# Designing a nanobody against a DUF4224 domain-containing protein

The target is a DUF4224 domain-containing protein from unclassified Betaproteobacteria.

Target sequence: MPSHRWRSISEEQLARMVAQGGYMGAGSALQRARILKKGGHHPAVFHNRLDGFMVLDEDDPAQKKRVVELRRGPKPPSRR

Starting nanobody, numbered sequentially along the chain: QVQLQESGGGLVQAGGSLRLSCAASGSTSNIFLMGWYRQAPGKQRELVAAIVEGGPMVYANSVKGRFTISRDNAANTVYLQMNSLKPEDTAVYYCNVKRWLNDYSEADYWGQGTQVTVSS

A model of the two together, with the target as the first chain:
């Protein structure tokens, strides 16, 4: 089912992408990550060239589950 | 709309210093990035340094340790302190401001540019 690979990116890389331009949604991702940090949370930022940016809250259990899955990468095929 | 007023450029000998200033006025709410870019003749414009609201400062590798970006939030002004200048730093320097328009869009504003010339 996964068709794209999401890549984890650092806060510095995201800021650089915003400053350089040409990355749709980088500014919005930066804003979401900044809001989480100001609230004392730990954002995880992912980038996919086709789908843009995803910002997840590592302190939210449902979102943390997705962070763990994205960091593992695509799963091998399994029994259905 | 945002208006940008740049100052501080000029001619300086290698090893010298300059301080660029850029004041933003007008619709300055929700500014999230203020930065400096430069363009030398025959080259593409490149990022020099940027300061992100509540986030990291970003520098081009070629200026790290020599240039310092800073911001006066009350005056909506960004500064670029340029020390140990080299002839390679000769360029037109542009101020850039980015602000949110809403959750899904942003506006990008550019200054007219200020010439920095570093003689050997």
């Amino acid at each position: 089912m996964p068709s794209h690979r999401w890549r984890s990116i650092s806060e510095e890389q995201l800021a650089r992408m915003v400053a350089q331009g040409g990355y749709m949604g980088a500014g919005s991702a930066l804003q979401r990550a900044r809001i989480l940090k100001k609230g004392g949370h730990h954002p995880a930022v992912f980038h996919n060239r086709l789908d843009g940016f995803m910002v997840l809250d590592e302190d939210d259990p449902a979102q943390k589950k997705r962070v763990v899955e994205l960091r593992r990468g695509p799963k091998p095929p399994s029994r259905r | 709309q945002v208006q940008l007023q740049e100052s501080g450029g000029g001619l300086v000998q290698a090893g010298g210093s300059l301080r660029l200033s850029c004041a933003a006025s007008g619709s300055t709410s929700n500014i999230f990035l203020m930065g400096w870019y430069r363009q030398a003749p025959g080259k593409q414009r490149e990022l020099v340094a940027a300061i992100v609201e509540g986030g990291p400062m970003v520098y081009a590798n070629s200026v790290k340790g020599r240039f310092t970006i800073s911001r006066d939030n009350a005056a909506n002004t960004v500064y670029l302190q340029m020390n140990s200048l080299k002839p390679e730093d000769t360029a037109v320097y542009y101020c850039n401001v980015k602000r949110w328009l809403n959750d899904y869009s942003e506006a990008d504003y550019w200054g007219q540019g200020t010439q920095v010339t570093v003689s050997s």

All structures and binding outcomes here are predictions from modelled interfaces, not measurements.

## Round 1

Would L33I+W100F, in CDR1 and CDR3, be expected to raise or lower binding to the target?

Prediction: Raise it, most likely, so both substitutions are kept. The smaller F100 ring rests on target G27 and Q31, as tryptophan did, while I33 only grazes target A15 and A19, where leucine sat against A19. Binder E106 gains contact with target G27 and a hydrogen bond to the S28 backbone. Neither substitution can be credited alone.

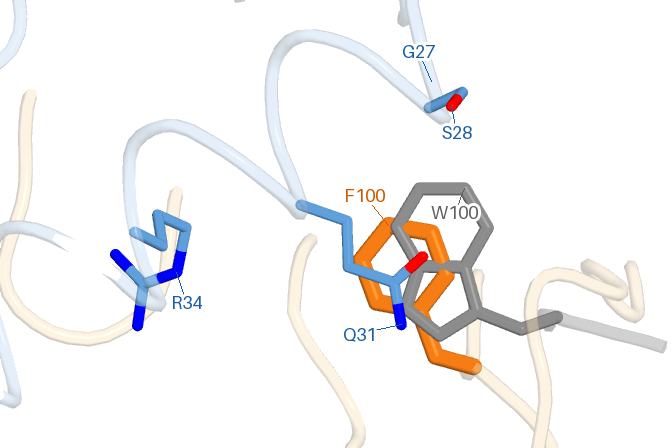
W100F near target G27, S28, Q31 and R34, with the old side chain gray, the new one orange and target residues blue. The close-ups each come from a single predicted structure, whose polar contacts are dashed; the description keeps to bonds found in a majority of the models.

## Round 2

With D108S in CDR3, does the binder become less sticky toward the target?

Prediction: No, it becomes stickier, and S108 stays. A negative charge disappears, but neither side chain touches the target consistently, so the contacts do not explain the gain.

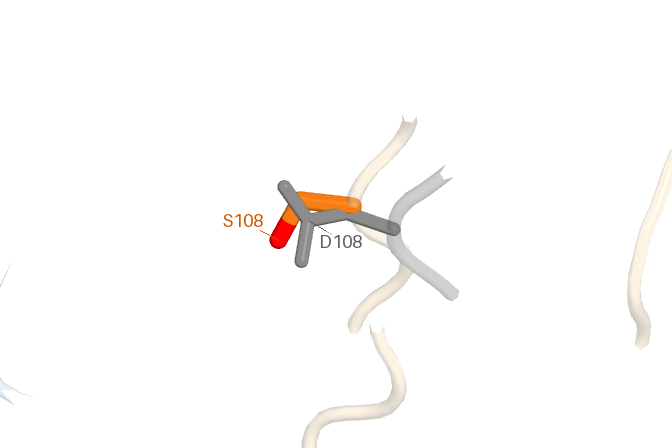
D108S, with no target residue close enough to draw.

## Round 3

If F100Y in CDR3 were the only difference from the best design so far, would binding remain the same?

Prediction: No, it would decrease, so F100 remains. Phenylalanine lies against target G27, S28 and Q31. Tyrosine keeps the Q31 contact and hydrogen-bonds to the G27 and S28 backbone instead. These bonds may not repay the cost of stripping water from its hydroxyl.

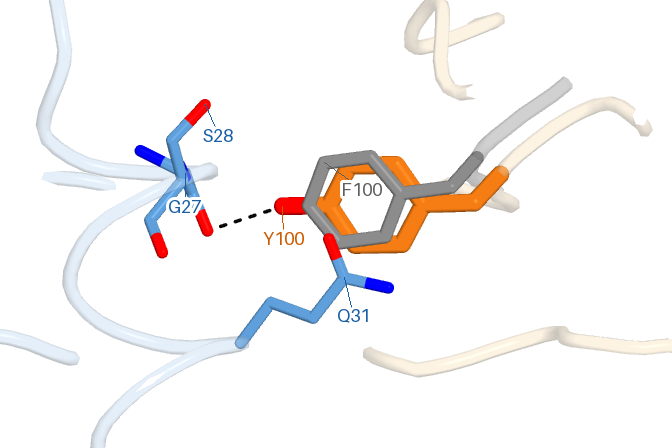
F100Y beside target G27, S28 and Q31.

## Round 4

Does the CDR3 variant F100H+E106N bind more tightly than the best design so far?

Prediction: No, less tightly, and it is set aside. H100 touches and hydrogen-bonds to target Q31 but gives up G27 and S28. N106 loses glutamate's hydrogen bond to the G27 backbone. Binder F32 and I33 also leave target V18, and binder V52 leaves L30. Lost nonpolar contact may matter, though either substitution could be responsible.

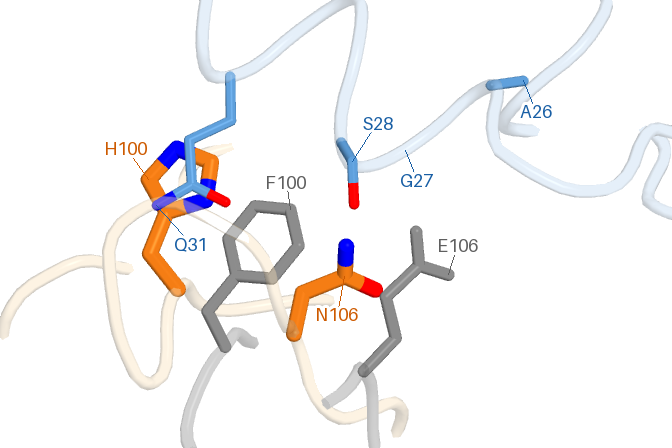
F100H+E106N near target A26, G27, S28 and Q31.

## Round 5

Would V58I in CDR2 be expected to strengthen or weaken binding?

Prediction: Weaken it, most likely, so V58 stays. Valine fits against target E12, A15 and R16, whereas the longer isoleucine keeps only A15 and R16. This helical surface may have little room for an extra carbon.

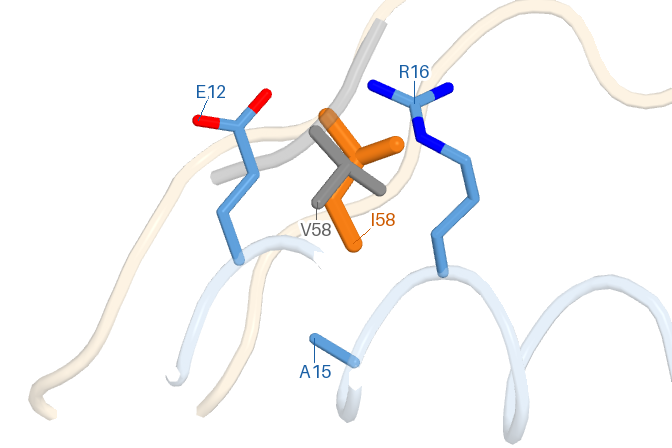
V58I beside target E12, A15 and R16.

## Round 6

Does G55F in CDR2 make the binder less sticky?

Prediction: No, stickier, and F55 is carried forward. Glycine, with no side chain, only brushed target E11. The new ring nestles against E11, L30, A33 and R34, and the backbone of binder G54 gains a hydrogen bond to target K37.

Covering leucine, alanine and the carbon stems of charged residues plausibly outweighs the losses: binder F32 and K98 leave target V18, and binder V58 leaves E12.

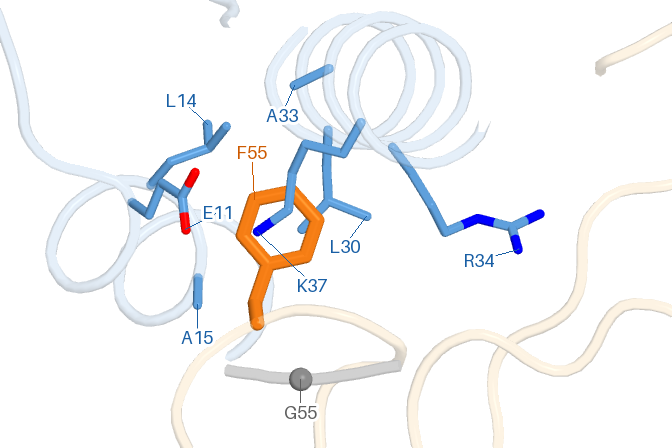
G55F among target E11, L14, A15, L30, A33, R34 and K37.

## Round 7

With V52I+G54N in CDR2 as the only difference, would binding stay the same?

Prediction: No, it would fall sharply, and the pair is dropped. I52 retains valine's contacts with target A15 and L30, and N54 keeps the backbone bond to K37 while adding contact with R34. Binder F32 reaches target L30 and binder F55 reaches L14, but binder I33 loses A19.

The contacts hardly explain so large a fall. Crowding at 52 or loss of glycine's flexibility at 54 might.

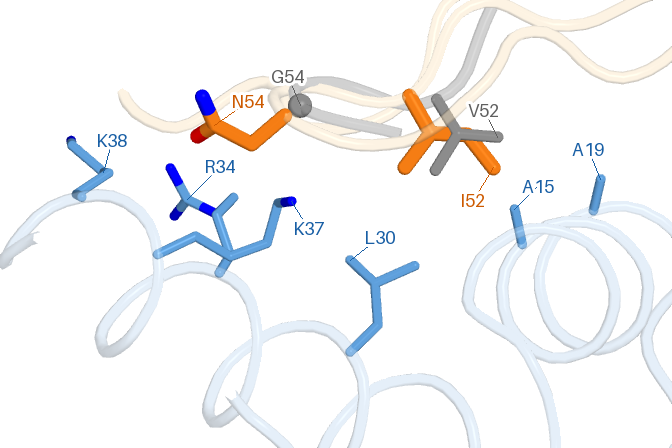
V52I+G54N near target A15, A19, L30, R34, K37 and K38.

## Round 8

Does the CDR3 variant E106I bind more tightly than the best design so far?

Prediction: No, about as tightly, so E106 is retained. Glutamate now only skims target G27 and S28. Isoleucine settles on G27, and binder F32 picks up target V18 and L30, yet these contacts bring no clear benefit.

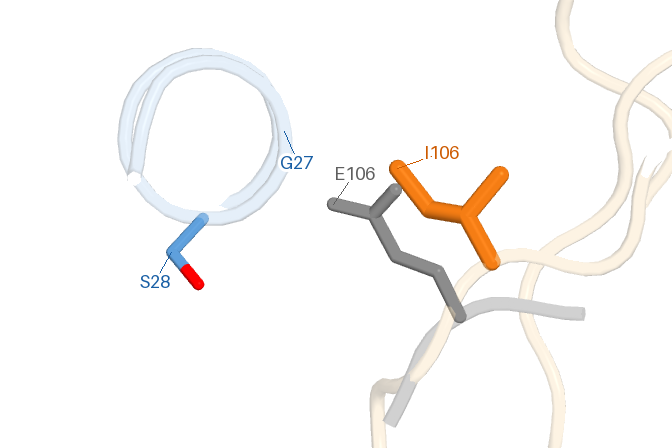
E106I beside target G27 and S28.

## Round 9

Would P56Y+F100Q, in CDR2 and CDR3, be expected to raise or lower binding?

Prediction: Lower it greatly, so neither is kept. Binder P56 sat against target E11 and E12, and F100 against G27 and Q31. The variant has no reliable bound arrangement. Losing proline's rigidity, the aromatic ring at 100, or both could be the cause.

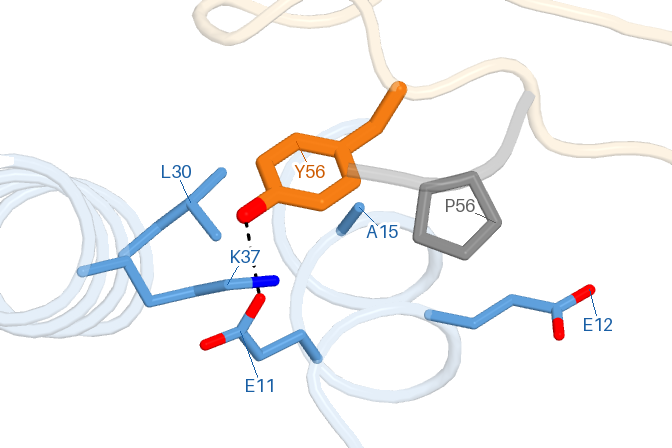
P56Y with target E11, E12, A15, L30 and K37.

## Round 10

With I33L in CDR1, does the binder become less sticky?

Prediction: No, it becomes stickier, and the original leucine is restored. Both isomers touch target V18 and A19, so the contacts do not distinguish them. Leucine branches farther from the backbone and may fit this small nonpolar patch more comfortably.

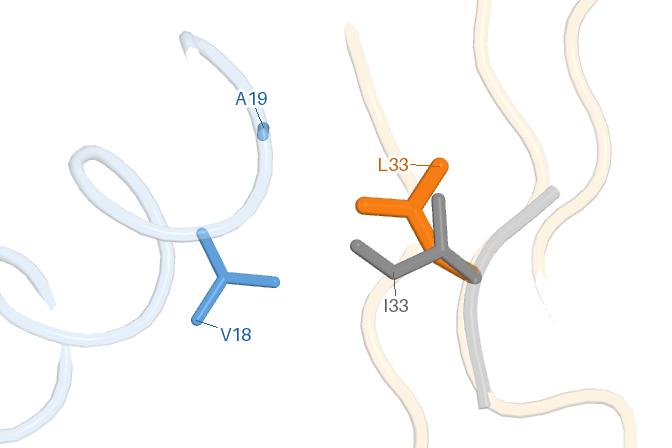
I33L beside target V18 and A19.

## Round 11

If E106D in CDR3 were the only change, would binding remain the same?

Prediction: Yes, roughly, and E106 stays. Glutamate grazes target G27 and S28, and the shorter aspartate grazes only G27. Since isoleucine was also tolerated, this position seems peripheral.

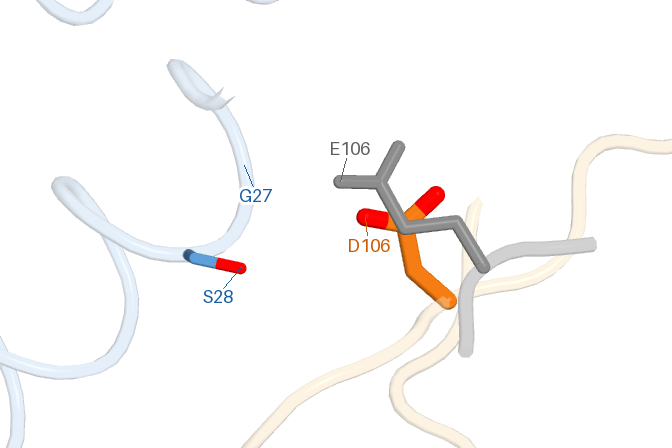
E106D near target G27 and S28.

## Round 12

Does the CDR2 variant E53D bind more tightly than the best design so far?

Prediction: No, about equally, so E53 remains. Glutamate makes only glancing contact with target R34 and K38, while aspartate forms a salt bridge with R34. Water competes for exposed charges, which may explain why the bridge adds so little.

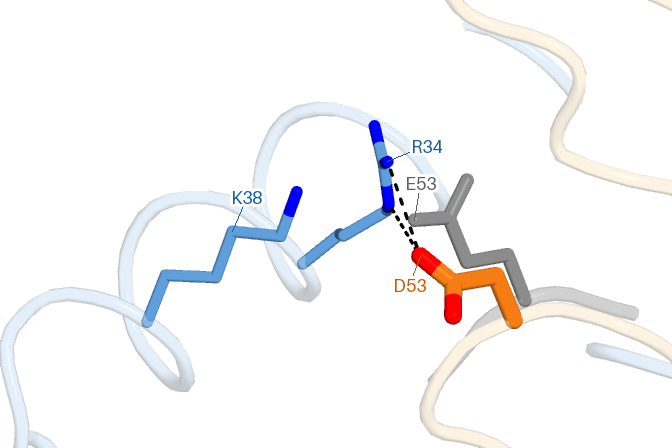
E53D beside target R34 and K38.

## Round 13

On the present best design, would F100Y in CDR3 be expected to raise or lower binding?

Prediction: Neither; binding likely stays about the same, and F100 is kept. Phenylalanine rests on target G27 and Q31. Tyrosine hydrogen-bonds to their backbone and leans on Q31 and R34. The penalty predicted in round 3 is absent now that the binder carries F55 and L33, but the hydroxyl still earns nothing.

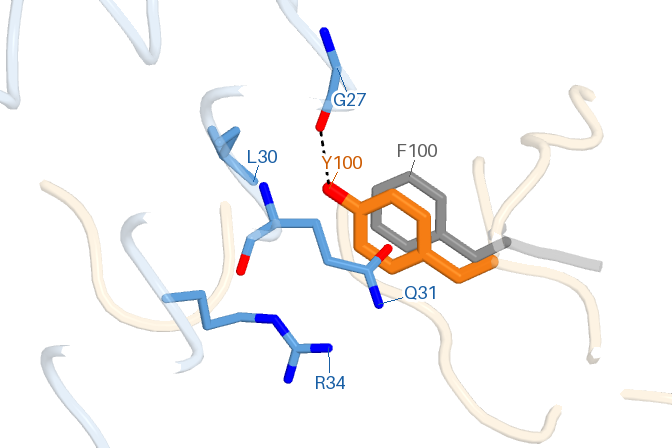
F100Y among target G27, L30, Q31 and R34.

## Round 14

Does F100W in CDR3 make the binder less sticky?

Prediction: No, about equally sticky, so F100 stays. Tryptophan trades target G27 for L30, keeps Q31 and adds a hydrogen bond to it. This patch seems to accept several large aromatic rings, and the result leaves the source of round 1's predicted gain unsettled.

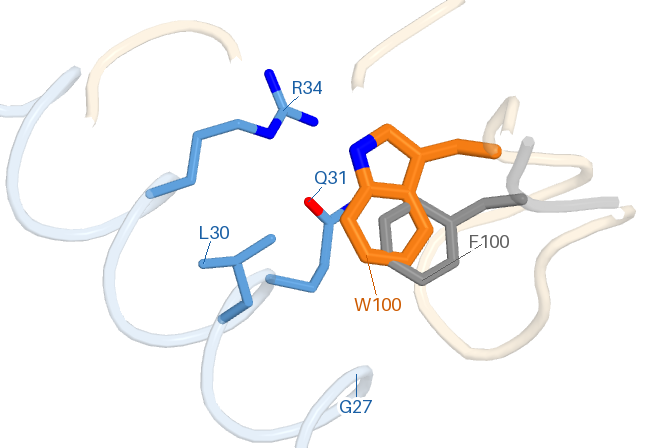
F100W among target G27, L30, Q31 and R34.

## Round 15

With K98P in CDR3 as the only difference, would binding remain the same?

Prediction: No, it would drop steeply, and K98 is retained. Lysine just brushes target V18, and proline makes no lasting contact. Binder L33 loses target A19, although binder F32 gains Q31 and R34 and binder F55 gains K37. These shifts suggest that lysine matters indirectly, perhaps by supporting the loop's shape.

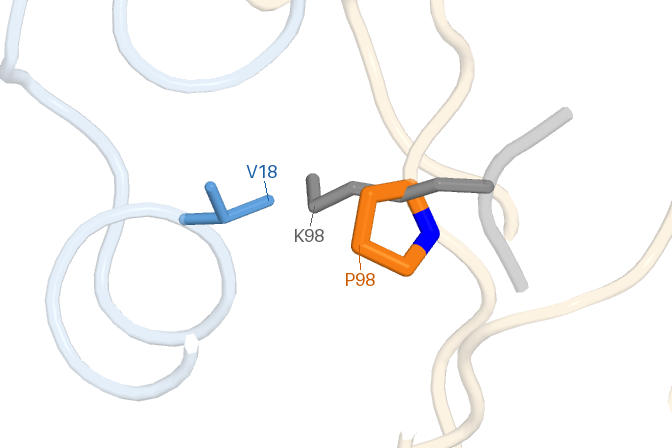
K98P near target V18.

## Round 16

Does the CDR2 variant A50K bind more tightly than the best design so far?

Prediction: No, far less tightly, so A50 stays. Alanine sits just within reach of target A19, and with lysine no dependable complex emerges. A long, charged side chain probably cannot fit so close to the target helix.

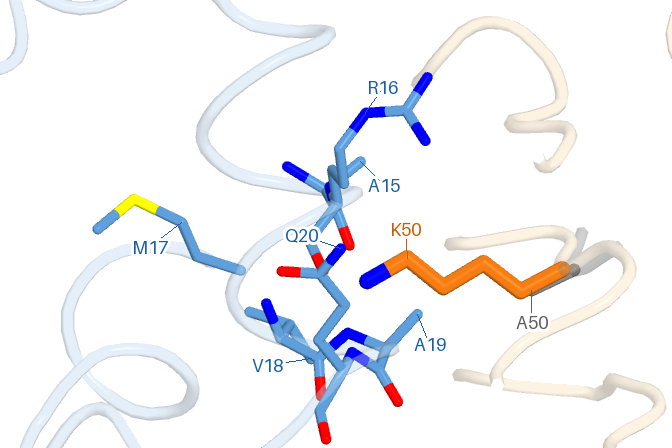
A50K laid onto the earlier design's pose, with target A15, R16, M17, V18, A19 and Q20.

## Round 17

Would V58T in CDR2 be expected to raise or lower binding?

Prediction: Lower it, most likely, so V58 remains. Threonine swaps a methyl for a hydroxyl, keeping target R16 but losing A15, and the backbone of binder Y59 loses its hydrogen bond to R16. Together with V58I, this suggests that both valine's size and its nonpolar character matter.

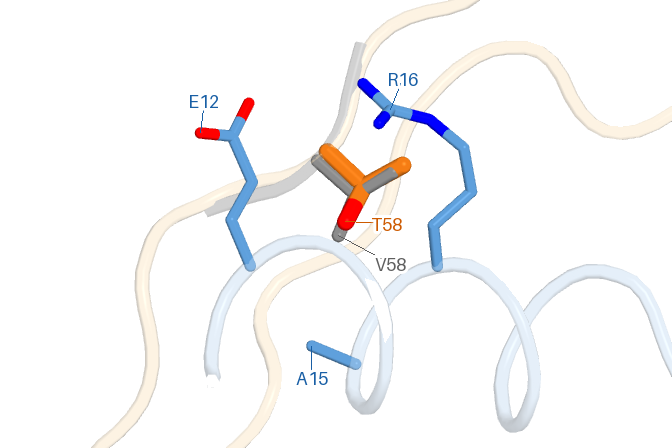
V58T beside target E12, A15 and R16.

## Round 18

With K98D in CDR3, does the binder become less sticky?

Prediction: Yes, much less sticky, and K98 stays. Lysine's contact with target V18 is slight, yet the shorter, oppositely charged aspartate leaves no convincing bound arrangement. As with proline, the loop may be missing lysine's length or charge.

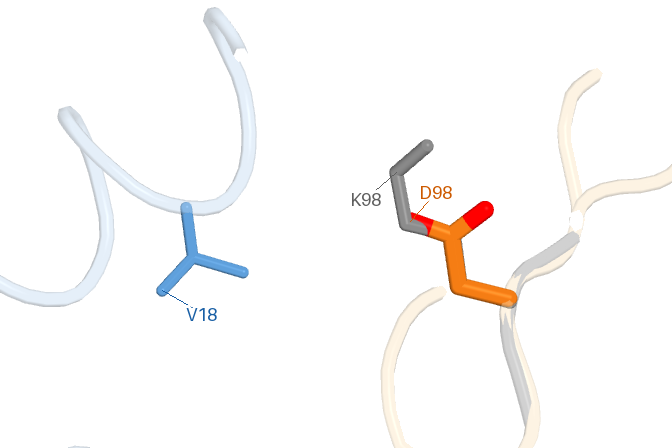
K98D laid onto the earlier design's pose, near target V18.

## Round 19

If A50P in CDR2 were the only change, would binding remain the same?

Prediction: No, it would decrease greatly, so A50 is kept. Alanine lightly touches target A19, while the proline variant cannot be placed reliably. Proline may distort the binder's strand and, like lysine, may overfill a tight space.

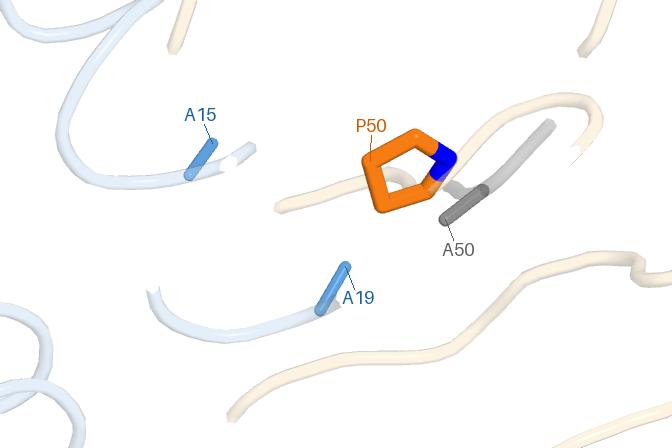
A50P near target A15 and A19.

## What this target wants from a binder

The best design overall, from round 10, carries G55F+W100F+D108S. It is predicted to bind far better than the start, with a confidently modelled interface.

Final sequence: QVQLQESGGGLVQAGGSLRLSCAASGSTSNIFLMGWYRQAPGKQRELVAAIVEGFPMVYANSVKGRFTISRDNAANTVYLQMNSLKPEDTAVYYCNVKRFLNDYSEASYWGQGTQVTVSS

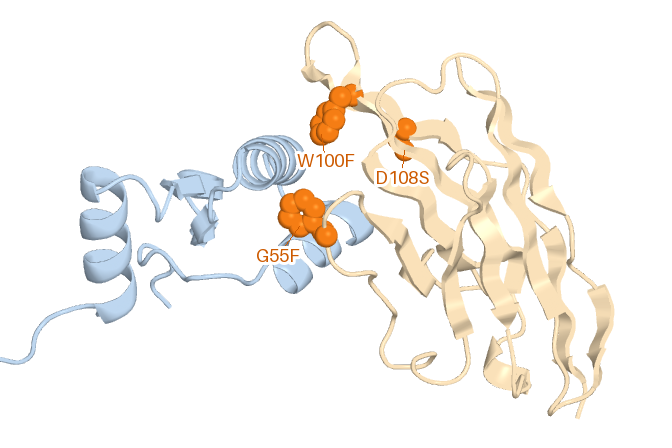
The final complex, with the target pale blue, the binder pale orange and side chains that differ from the start as orange spheres.

The predictions favor nonpolar side chains fitted to the target's helices. Binder F55 covers target E11, L30, A33 and R34, and a large aromatic at binder 100 lies against target Q31, with phenylalanine unsurpassed. Leucine suits binder 33, against target V18 and A19, and valine suits binder 58, against A15 and R16. Serine is favored over aspartate at binder 108, for reasons the contacts leave open.

Binder F32, V52 and P56 add contacts with target L30, A15, E11 and E12, while framework Y37 and L47 meet target A19. Hydrogen bonds join binder Y37 to the A19 backbone, and the backbones of binder G54 and Y59 to target K37 and R16.

The predictions argue against lysine or proline at binder 50, proline or aspartate at 98, and isoleucine or threonine at 58. They also disfavor V52I+G54N, P56Y+F100Q and F100H+E106N as pairs. Extra hydrogen bonds at 100, a salt bridge at 53 and single substitutions at 106 bring no predicted gain.